Client: A tryptophan on one of its strands marks the site on my target, a DUF2750 domain-containing protein from Chryseobacterium.

The target sequence: MGINKEIMSKKDQYGLEFLKVTTNGEIGFQCIWKNGIVDENNLLLFLNYLNISRTEFLLQEVNYYLNTVPDPDWEPYDSLVLEHIDLQINYPEFIIDGQPATFPVADIRDLLQEWLGFLQS

My starting minibinder: NEEEEEEEEEEIEREIVRLVRRKMAELRAKLAALEGEEGEEAEKEKKRIRRRLKMLETILEIVSGLSLIVLRQLFAWVKKIVQ

Structure prediction before any mutation:
């Protein structure tokens, strides 16, 4: 029990907390920064924008990059193809644009898996 | 109480929308000023502005569905990024 709790989830490593809120008898799923600390990155906006369908789509996209042998001729990937939010994948970096913030693609995969599991709970 | 929390939610939401719309108007003016300019640097700047505008529109899309605790944090974040 305690030993397993010492293994930090990716959301904990990024200082995030997932919340279930009830409005008019319906459950909503939302994300906040832990301890009231407001970071300058855009993870708050990013995760709160993602419903189940959007999260599943992005997870498929990032898993492609993580499961494919890197091609040295890859060009930076423009988010126009993704159409969910302005995102770019320049492997191994994942860029959430608008207020640019860059993350390892593997970290984004882990966050998306955790968020998806929470949305489906 | 619930009425006080609901009033605070509406006030924070209005403030977020006001700040975001003000920044969007500023950015649209910058984009218009770049209209007709040619060159690689002008195109990069236009693209950066359009991407920032899209992010601001995403904020407007989600704000009405957020609980008070998220709205407080989003408000603090918006104030940092639209200065």
């Amino acid at each position: 029990m305690g030993i397993n709790k010492e293994i930090m989830s990716k959301k904990d490593q990024y200082g995030l907390e997932f919340l279930k809120v009830t409005t008019n008898g319906e459950i909503g799923f939302q994300c906040i920064w832990k301890n009231g600390i407001v970071d300058e990155n855009n993870l708050l906006l990013f995760l709160n924008y993602l419903n189940i369908s959007r999260t599943e789509f992005l997870l498929q996209e990032v898993n492609y990059y993580l499961n494919t042998v890197p091609d040295p001729d890859w060009e930076p990937y423009d988010s126009l193809v993704l159409e969910h939010i302005d995102l770019q994948i320049n492997y191994p970096e994942f860029i959430i644009d608008g207020q640019p913030a860059t993350f390892p693609v593997a970290d984004i995969r882990d966050l998306l898996q955790e968020w998806l599991g929470f949305l489906q709970s | 109480n619930e009425e006080e929390e609901e009033e605070e939610e509406e006030e924070i939401e209005r403030e977020i929308v006001r700040l975001v719309r003000r920044k969007m108007a500023e950015l649209r003016a910058k984009l218009a000023a770049l209209e007709g300019e040619e060159g690689e640097e002008a195109e990069k700047e236009k693209k950066r502005i359009r991407r920032r505008l899209k992010m601001l529109e995403t904020i407007l899309e989600i704000v009405s569905g957020l609980s008070l605790i998220v709205l407080r944090q989003l408000f603090a974040w918006v104030k940092k990024i639209v200065q």

How do they meet?

Consultant: Every structure and binding change here is a computed prediction, with no laboratory measurement behind it. The binder's second helix crosses target Leu45 and Tyr49, and its third runs past that tryptophan, Trp33.

Client: The first candidate is Thr58→Ala/Ile81→Val. How does it fare?

Consultant: It ranks better and becomes the baseline. In the second helix, Ala58 keeps threonine's contacts with target Leu45, Tyr49 and Ile85 and adds His84. In the third, Val81 trades target Gln99 for Glu40. Smaller side chains may let the helices settle closer, though neither substitution is isolated.

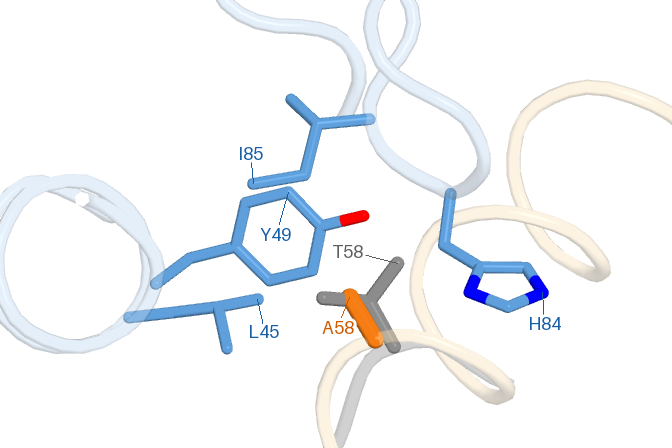
Thr58→Ala beside target Leu45, Tyr49, His84 and Ile85, with the old side chain gray, the new one orange and target residues blue. Here and below, any dashes link polar atoms that lie close in one sampled model; the text counts only contacts that most of the models share.

Client: What about Ile59→Leu/Glu61→Lys/Ile69→Phe/Val70→Leu?

Consultant: A large predicted loss, with no reliable placement of the binder. In the baseline, Ile59 touches target Leu45, Ile69 and Val70 touch target Ile32, and Glu61 pairs with target Arg54. Reversing that charge could cause repulsion, and the reshaped hydrophobic side chains may fit poorly.

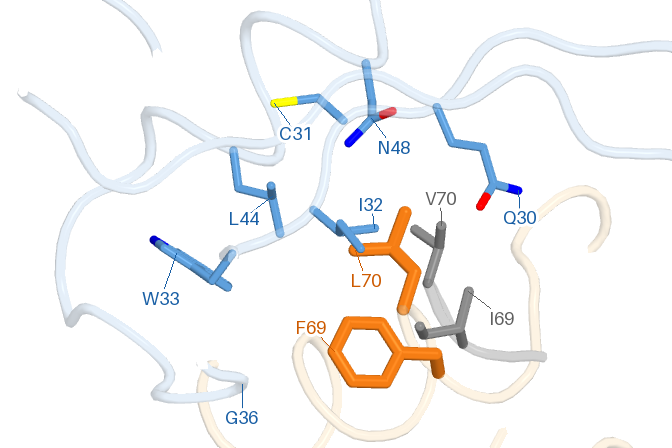
Val70→Leu and Ile69→Phe near target Gln30, Ile32 and Trp33.

Client: And Ala58→Ile/Ser67→Thr/Leu74→Phe/Val81→Leu?

Consultant: It ranks far worse, and no dependable complex emerges. All four substitutions add bulk. Crowding is plausible at position 58, already surrounded by target Leu45, Tyr49, His84 and Ile85, but the blame cannot be divided.

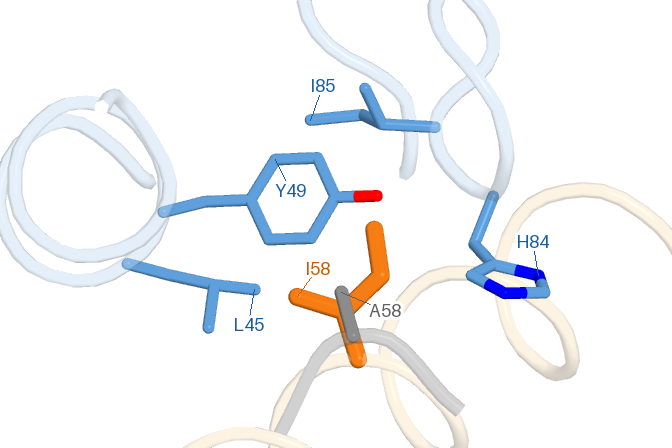
Ala58→Ile among target Leu45, Tyr49, His84 and Ile85.

Client: What does Trp77→Leu/Lys80→Arg do in the third helix?

Consultant: The modelled interaction gets weaker. Trp77 lies against target Val38, Glu40, Asn42 and Leu45 and hydrogen-bonds to the backbone of Glu40 and Asn41. Leucine only grazes Asn42. Arg80 gains a salt bridge to target Asp39, apparently too little to replace the broad ring.

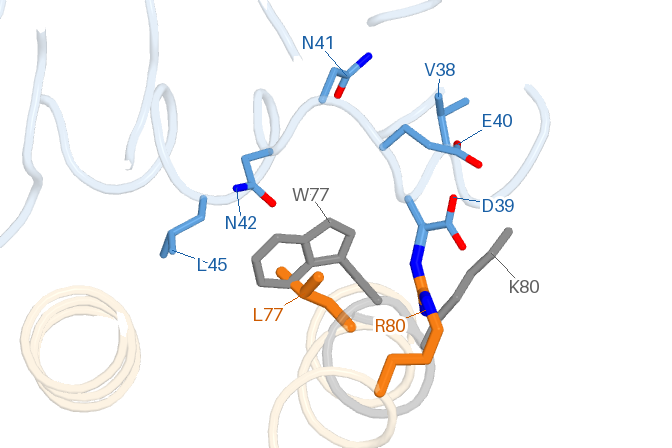
Trp77→Leu and Lys80→Arg beside target Val38, Asp39, Glu40 and Asn42.

Client: How about Leu66→Ser/Lys80→Glu?

Consultant: Computed binding goes down sharply. Leu66, in the loop between the contacting helices, rests on target Gln30, which serine hardly reaches. Glu80 loses lysine's contact with target Glu40, plausibly through repulsion between like charges. Binder Trp77 also loses its hydrogen bond to Glu40.

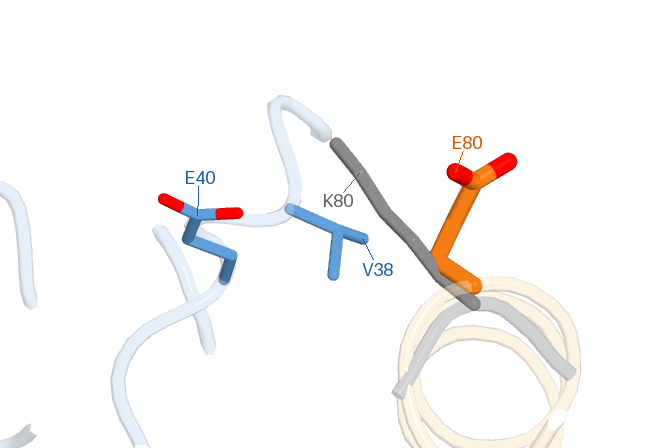
Lys80→Glu near target Val38 and Glu40.

Client: Next is Lys54→Asn/Ile59→Asp/Glu61→Asp/Gln73→Asn.

Consultant: Predicted affinity is much lower, and the binding position is uncertain. Shorter side chains may fail to reach their partners: Lys54 pairs with target Asp86, Glu61 with target Arg54, and Gln73 hydrogen-bonds to the backbone of target Trp33. Asp59 would also put charge against hydrophobic target Leu45.

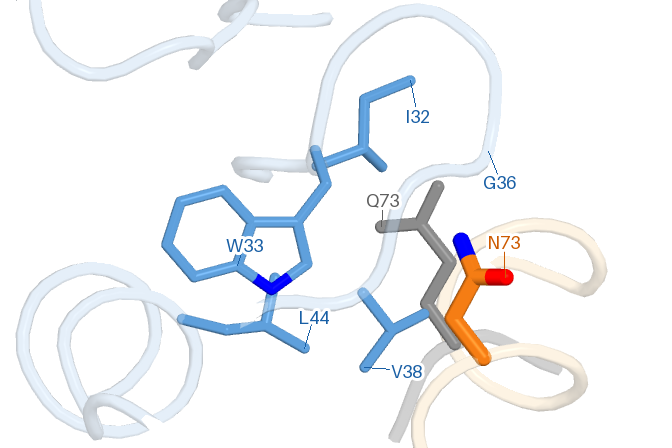
Gln73→Asn, overlaid on the baseline pose, near target Ile32, Trp33 and Val38.

Client: And Lys54→Tyr/Glu61→Tyr?

Consultant: The ranking is about level, so the baseline stays. The salt bridges to target Asp86 and Arg54 disappear, and Tyr54 makes only glancing contact. Tyr61, however, lies against target Tyr49, Arg54 and His84 and hydrogen-bonds to Arg54. Its ring may make up for the lost charge pairs.

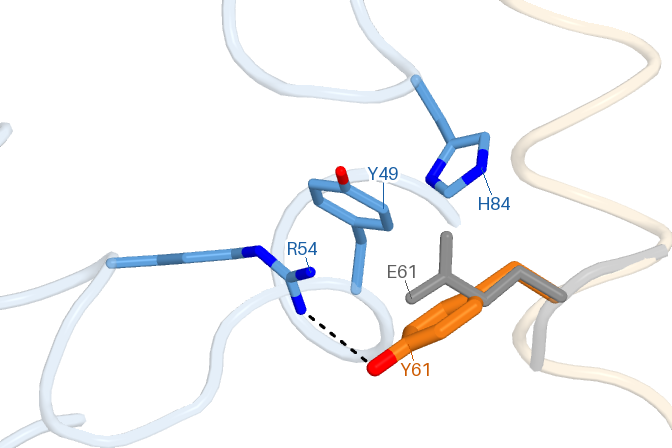
Glu61→Tyr beside target Tyr49, Arg54 and His84.

Client: What happens with Glu7→Ala/Ser67→Ala?

Consultant: A predicted gain, and both are carried forward. Position 7, in the first helix, has no stable contact either way. In the loop, Ala67 gives up serine's side-chain hydrogen bond to target Gln30 but keeps the backbone one and still touches target Val21, whose hydrophobic surface may suit a methyl group. Binder Arg51 also picks up target Asp78. The cause remains open.

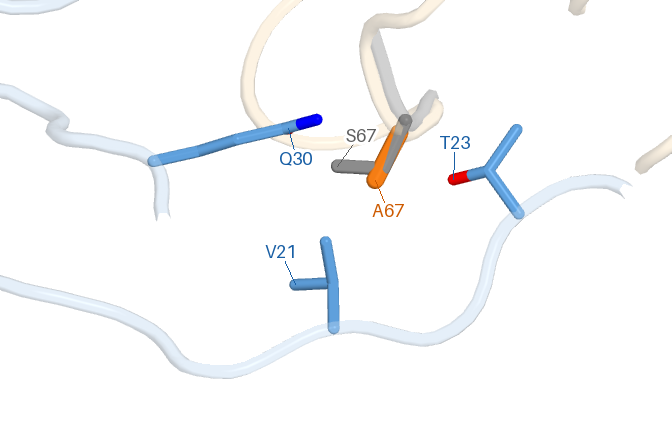
Ser67→Ala near target Val21, Thr23 and Gln30.

Client: What about Glu9→Ala/Ala29→Gly, also in the first helix?

Consultant: Computed binding is essentially unchanged, and neither is kept. Both positions lack lasting target contacts before and after. Some interactions elsewhere drop out, including binder Arg51's bridge to target Asp78, with no evident cost.

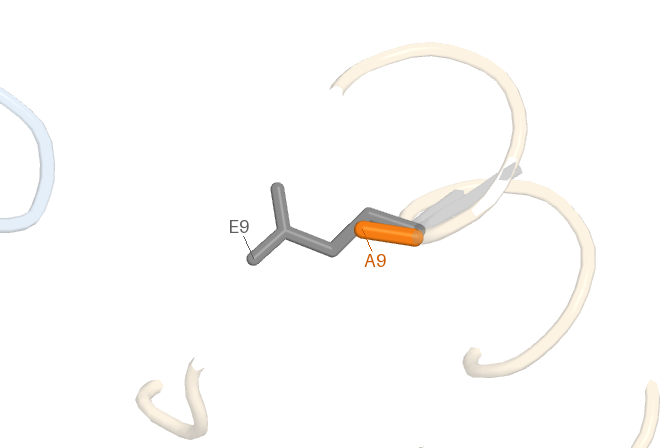
Glu9→Ala, with no target residue close enough to draw.

Client: Then Glu13→Gln/Glu37→Lys/Arg51→Thr/Val70→Thr?

Consultant: The modelled interaction gets stronger, making this the baseline. Thr51, in the second helix, gives up arginine's salt bridges to target Asp78, Asp86 and Asp97, but still touches the last two and hydrogen-bonds to Asp86. Thr70, shaped like valine, stays on target Ile32 and adds a hydrogen bond to Gln30. Positions 13 and 37 make no regular contact, though their substitutions remove negative charge, which might help near an acidic site. No single change can take the credit.

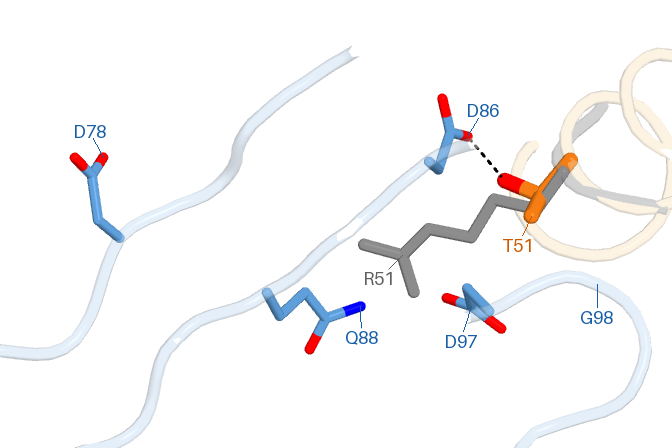
Arg51→Thr near target Asp78, Asp86 and Asp97.

Client: How does Ile62→Trp/Gln73→Phe compare?

Consultant: It ranks much worse, with no trustworthy pose. Ile62 fits against target Leu45, Asn48 and Tyr49, where tryptophan may be too large. Phenylalanine also cannot make Gln73's side-chain hydrogen bond to the backbone of target Trp33.

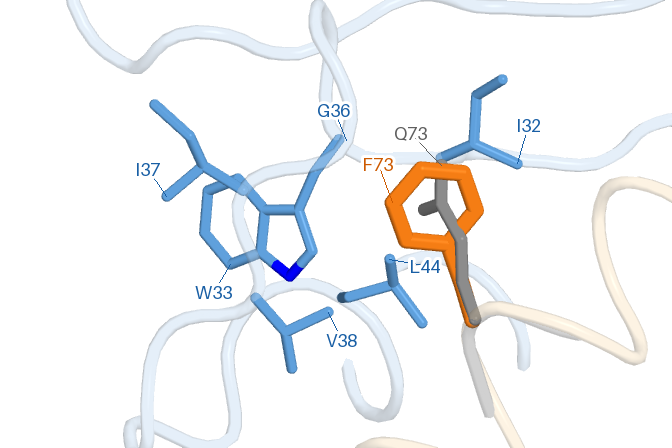
Gln73→Phe beside target Ile32, Trp33 and Val38.

Client: And Ala58→Thr/Trp77→Phe?

Consultant: Predicted affinity is lower. Thr58 keeps alanine's contacts and adds a hydrogen bond to the backbone of target His84, but binder Met55 loses its own backbone bond there. Phe77 still touches target Glu40 and Asn42, while losing Val38, Leu45, Gln99 and tryptophan's hydrogen bonds.

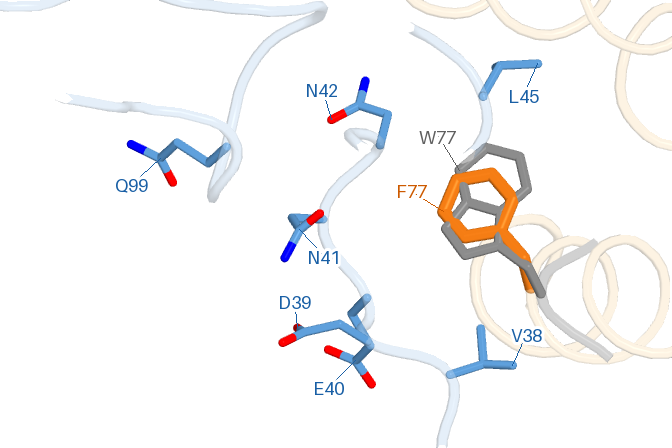
Trp77→Phe near target Val38, Glu40, Asn42, Leu45 and Gln99.

Client: What if the pair is Thr51→Ser/Trp77→Phe?

Consultant: There is no clear predicted change, and the baseline stands. Ser51 preserves the hydrogen bond to target Asp86. Phe77 again lacks tryptophan's hydrogen bonds, but here keeps target Asn42, Leu45 and Gln99. Phenylalanine can therefore be tolerated, which suggests that Thr58 contributes to the previous loss, although the difference at position 51 clouds the comparison.

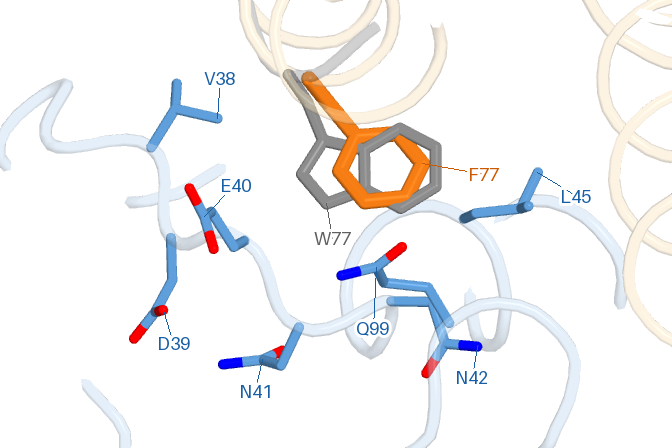
Trp77→Phe with target Glu40, Asn41, Asn42, Leu45 and Gln99.

Client: What of Arg52→Met/Ala58→Gly/Gly65→Ser/Ala76→Met?

Consultant: Computed binding goes down steeply. Met52 loses arginine's hydrogen bonds to target Gly98 and Gln99. Gly58 leaves target Leu45 and Ile85, merely brushing Tyr49 and His84, and may also loosen the helix. Ser65 and Met76 keep the existing contacts with target Gln30 and Val38, so the first two substitutions are likelier causes.

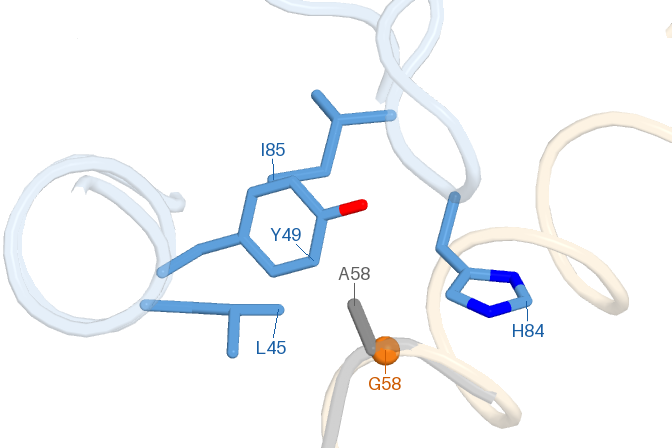
Ala58→Gly among target Leu45, Tyr49, His84 and Ile85.

Client: And Ile69→Gly/Val81→Asp, at either end of the third helix?

Consultant: This brings a large predicted loss. Glycine has no side chain to replace Ile69 on target Ile32. Asp81 keeps target Gln99 but loses Glu40, perhaps repelled by it. Binder Ala58 also slips off target Leu45, suggesting that the disturbance spreads.

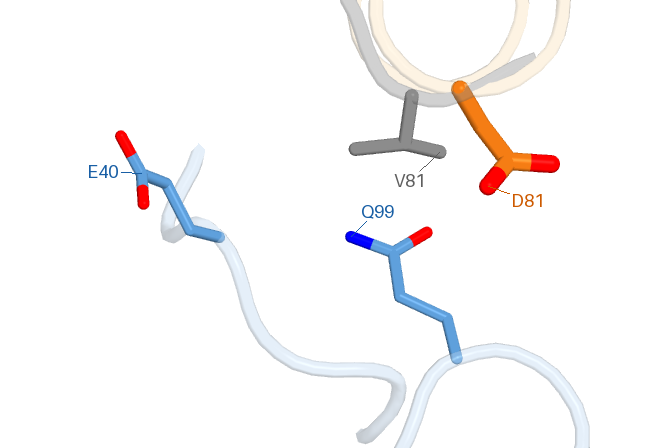
Val81→Asp near target Glu40 and Gln99.

Client: How about Lys54→Tyr/Met55→Arg/Glu57→Asp/Ala67→Val?

Consultant: The modelled interaction gets far weaker. Tyr54 loses the salt bridge to target Asp86, but an earlier candidate tolerates that substitution. Arg55 keeps target Leu45 and reaches Asp97, while abandoning methionine's contacts with Gly98 and Gln99 and its backbone bond to His84. Binder Arg52 loses its hydrogen bonds too. Asp57 and Val67 retain the old contacts, so I suspect Arg55 most.

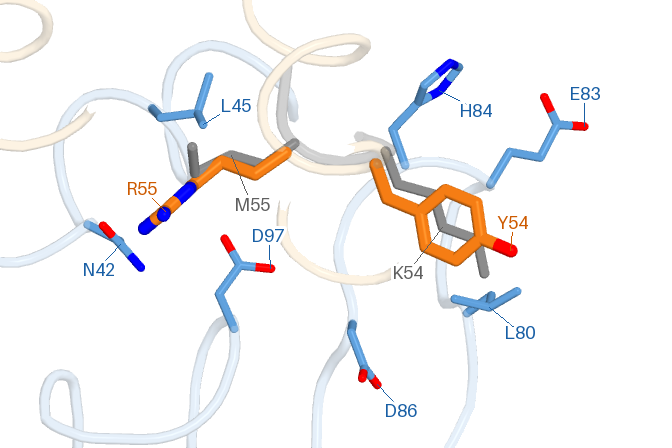
Met55→Arg and Lys54→Tyr near target Leu45, His84, Asp86 and Asp97.

Client: Which design comes out best overall?

Consultant: The one carrying Glu7→Ala/Glu13→Gln/Glu37→Lys/Arg51→Thr/Thr58→Ala/Ser67→Ala/Val70→Thr/Ile81→Val. It ranks far better than the start, with a confidently predicted interface.

Its sequence: NEEEEEAEEEEIQREIVRLVRRKMAELRAKLAALEGKEGEEAEKEKKRIRTRLKMLEAILEIVSGLALITLRQLFAWVKKVVQ

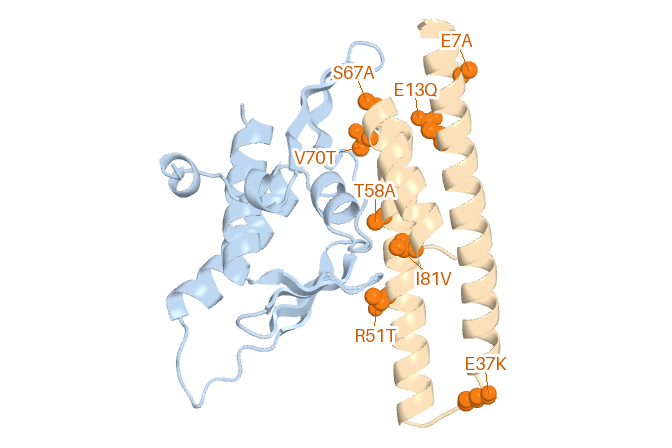
The final complex, with the target pale blue, the binder pale orange and side chains that differ from the start as orange spheres.

Client: So what does this target want from a binder?

Consultant: The predictions favor a close hydrophobic fit around target Leu45, with Met55, a small Ala58, Ile59 and Ile62 on the binder's second helix. Along the target's strands they favor Leu66, a small Ala67, Ile69, and Thr70 and Gln73 to hydrogen-bond with target Gln30 and Trp33. Binder position 77 suits an aromatic ring, tryptophan or sometimes phenylalanine.

At the polar edges, they favor a small hydroxyl side chain at binder position 51 for target Asp86, and Arg52 for target Gly98 and Gln99. The salt bridges from binder Lys54 and Glu61 appear replaceable, at least by tyrosines together.

They disfavor acids at binder positions 80 and 81 near target Glu40, added bulk at 58 and 62, and glycine at 58 or 69. Because the substitutions come in groups, each of these preferences is an inference.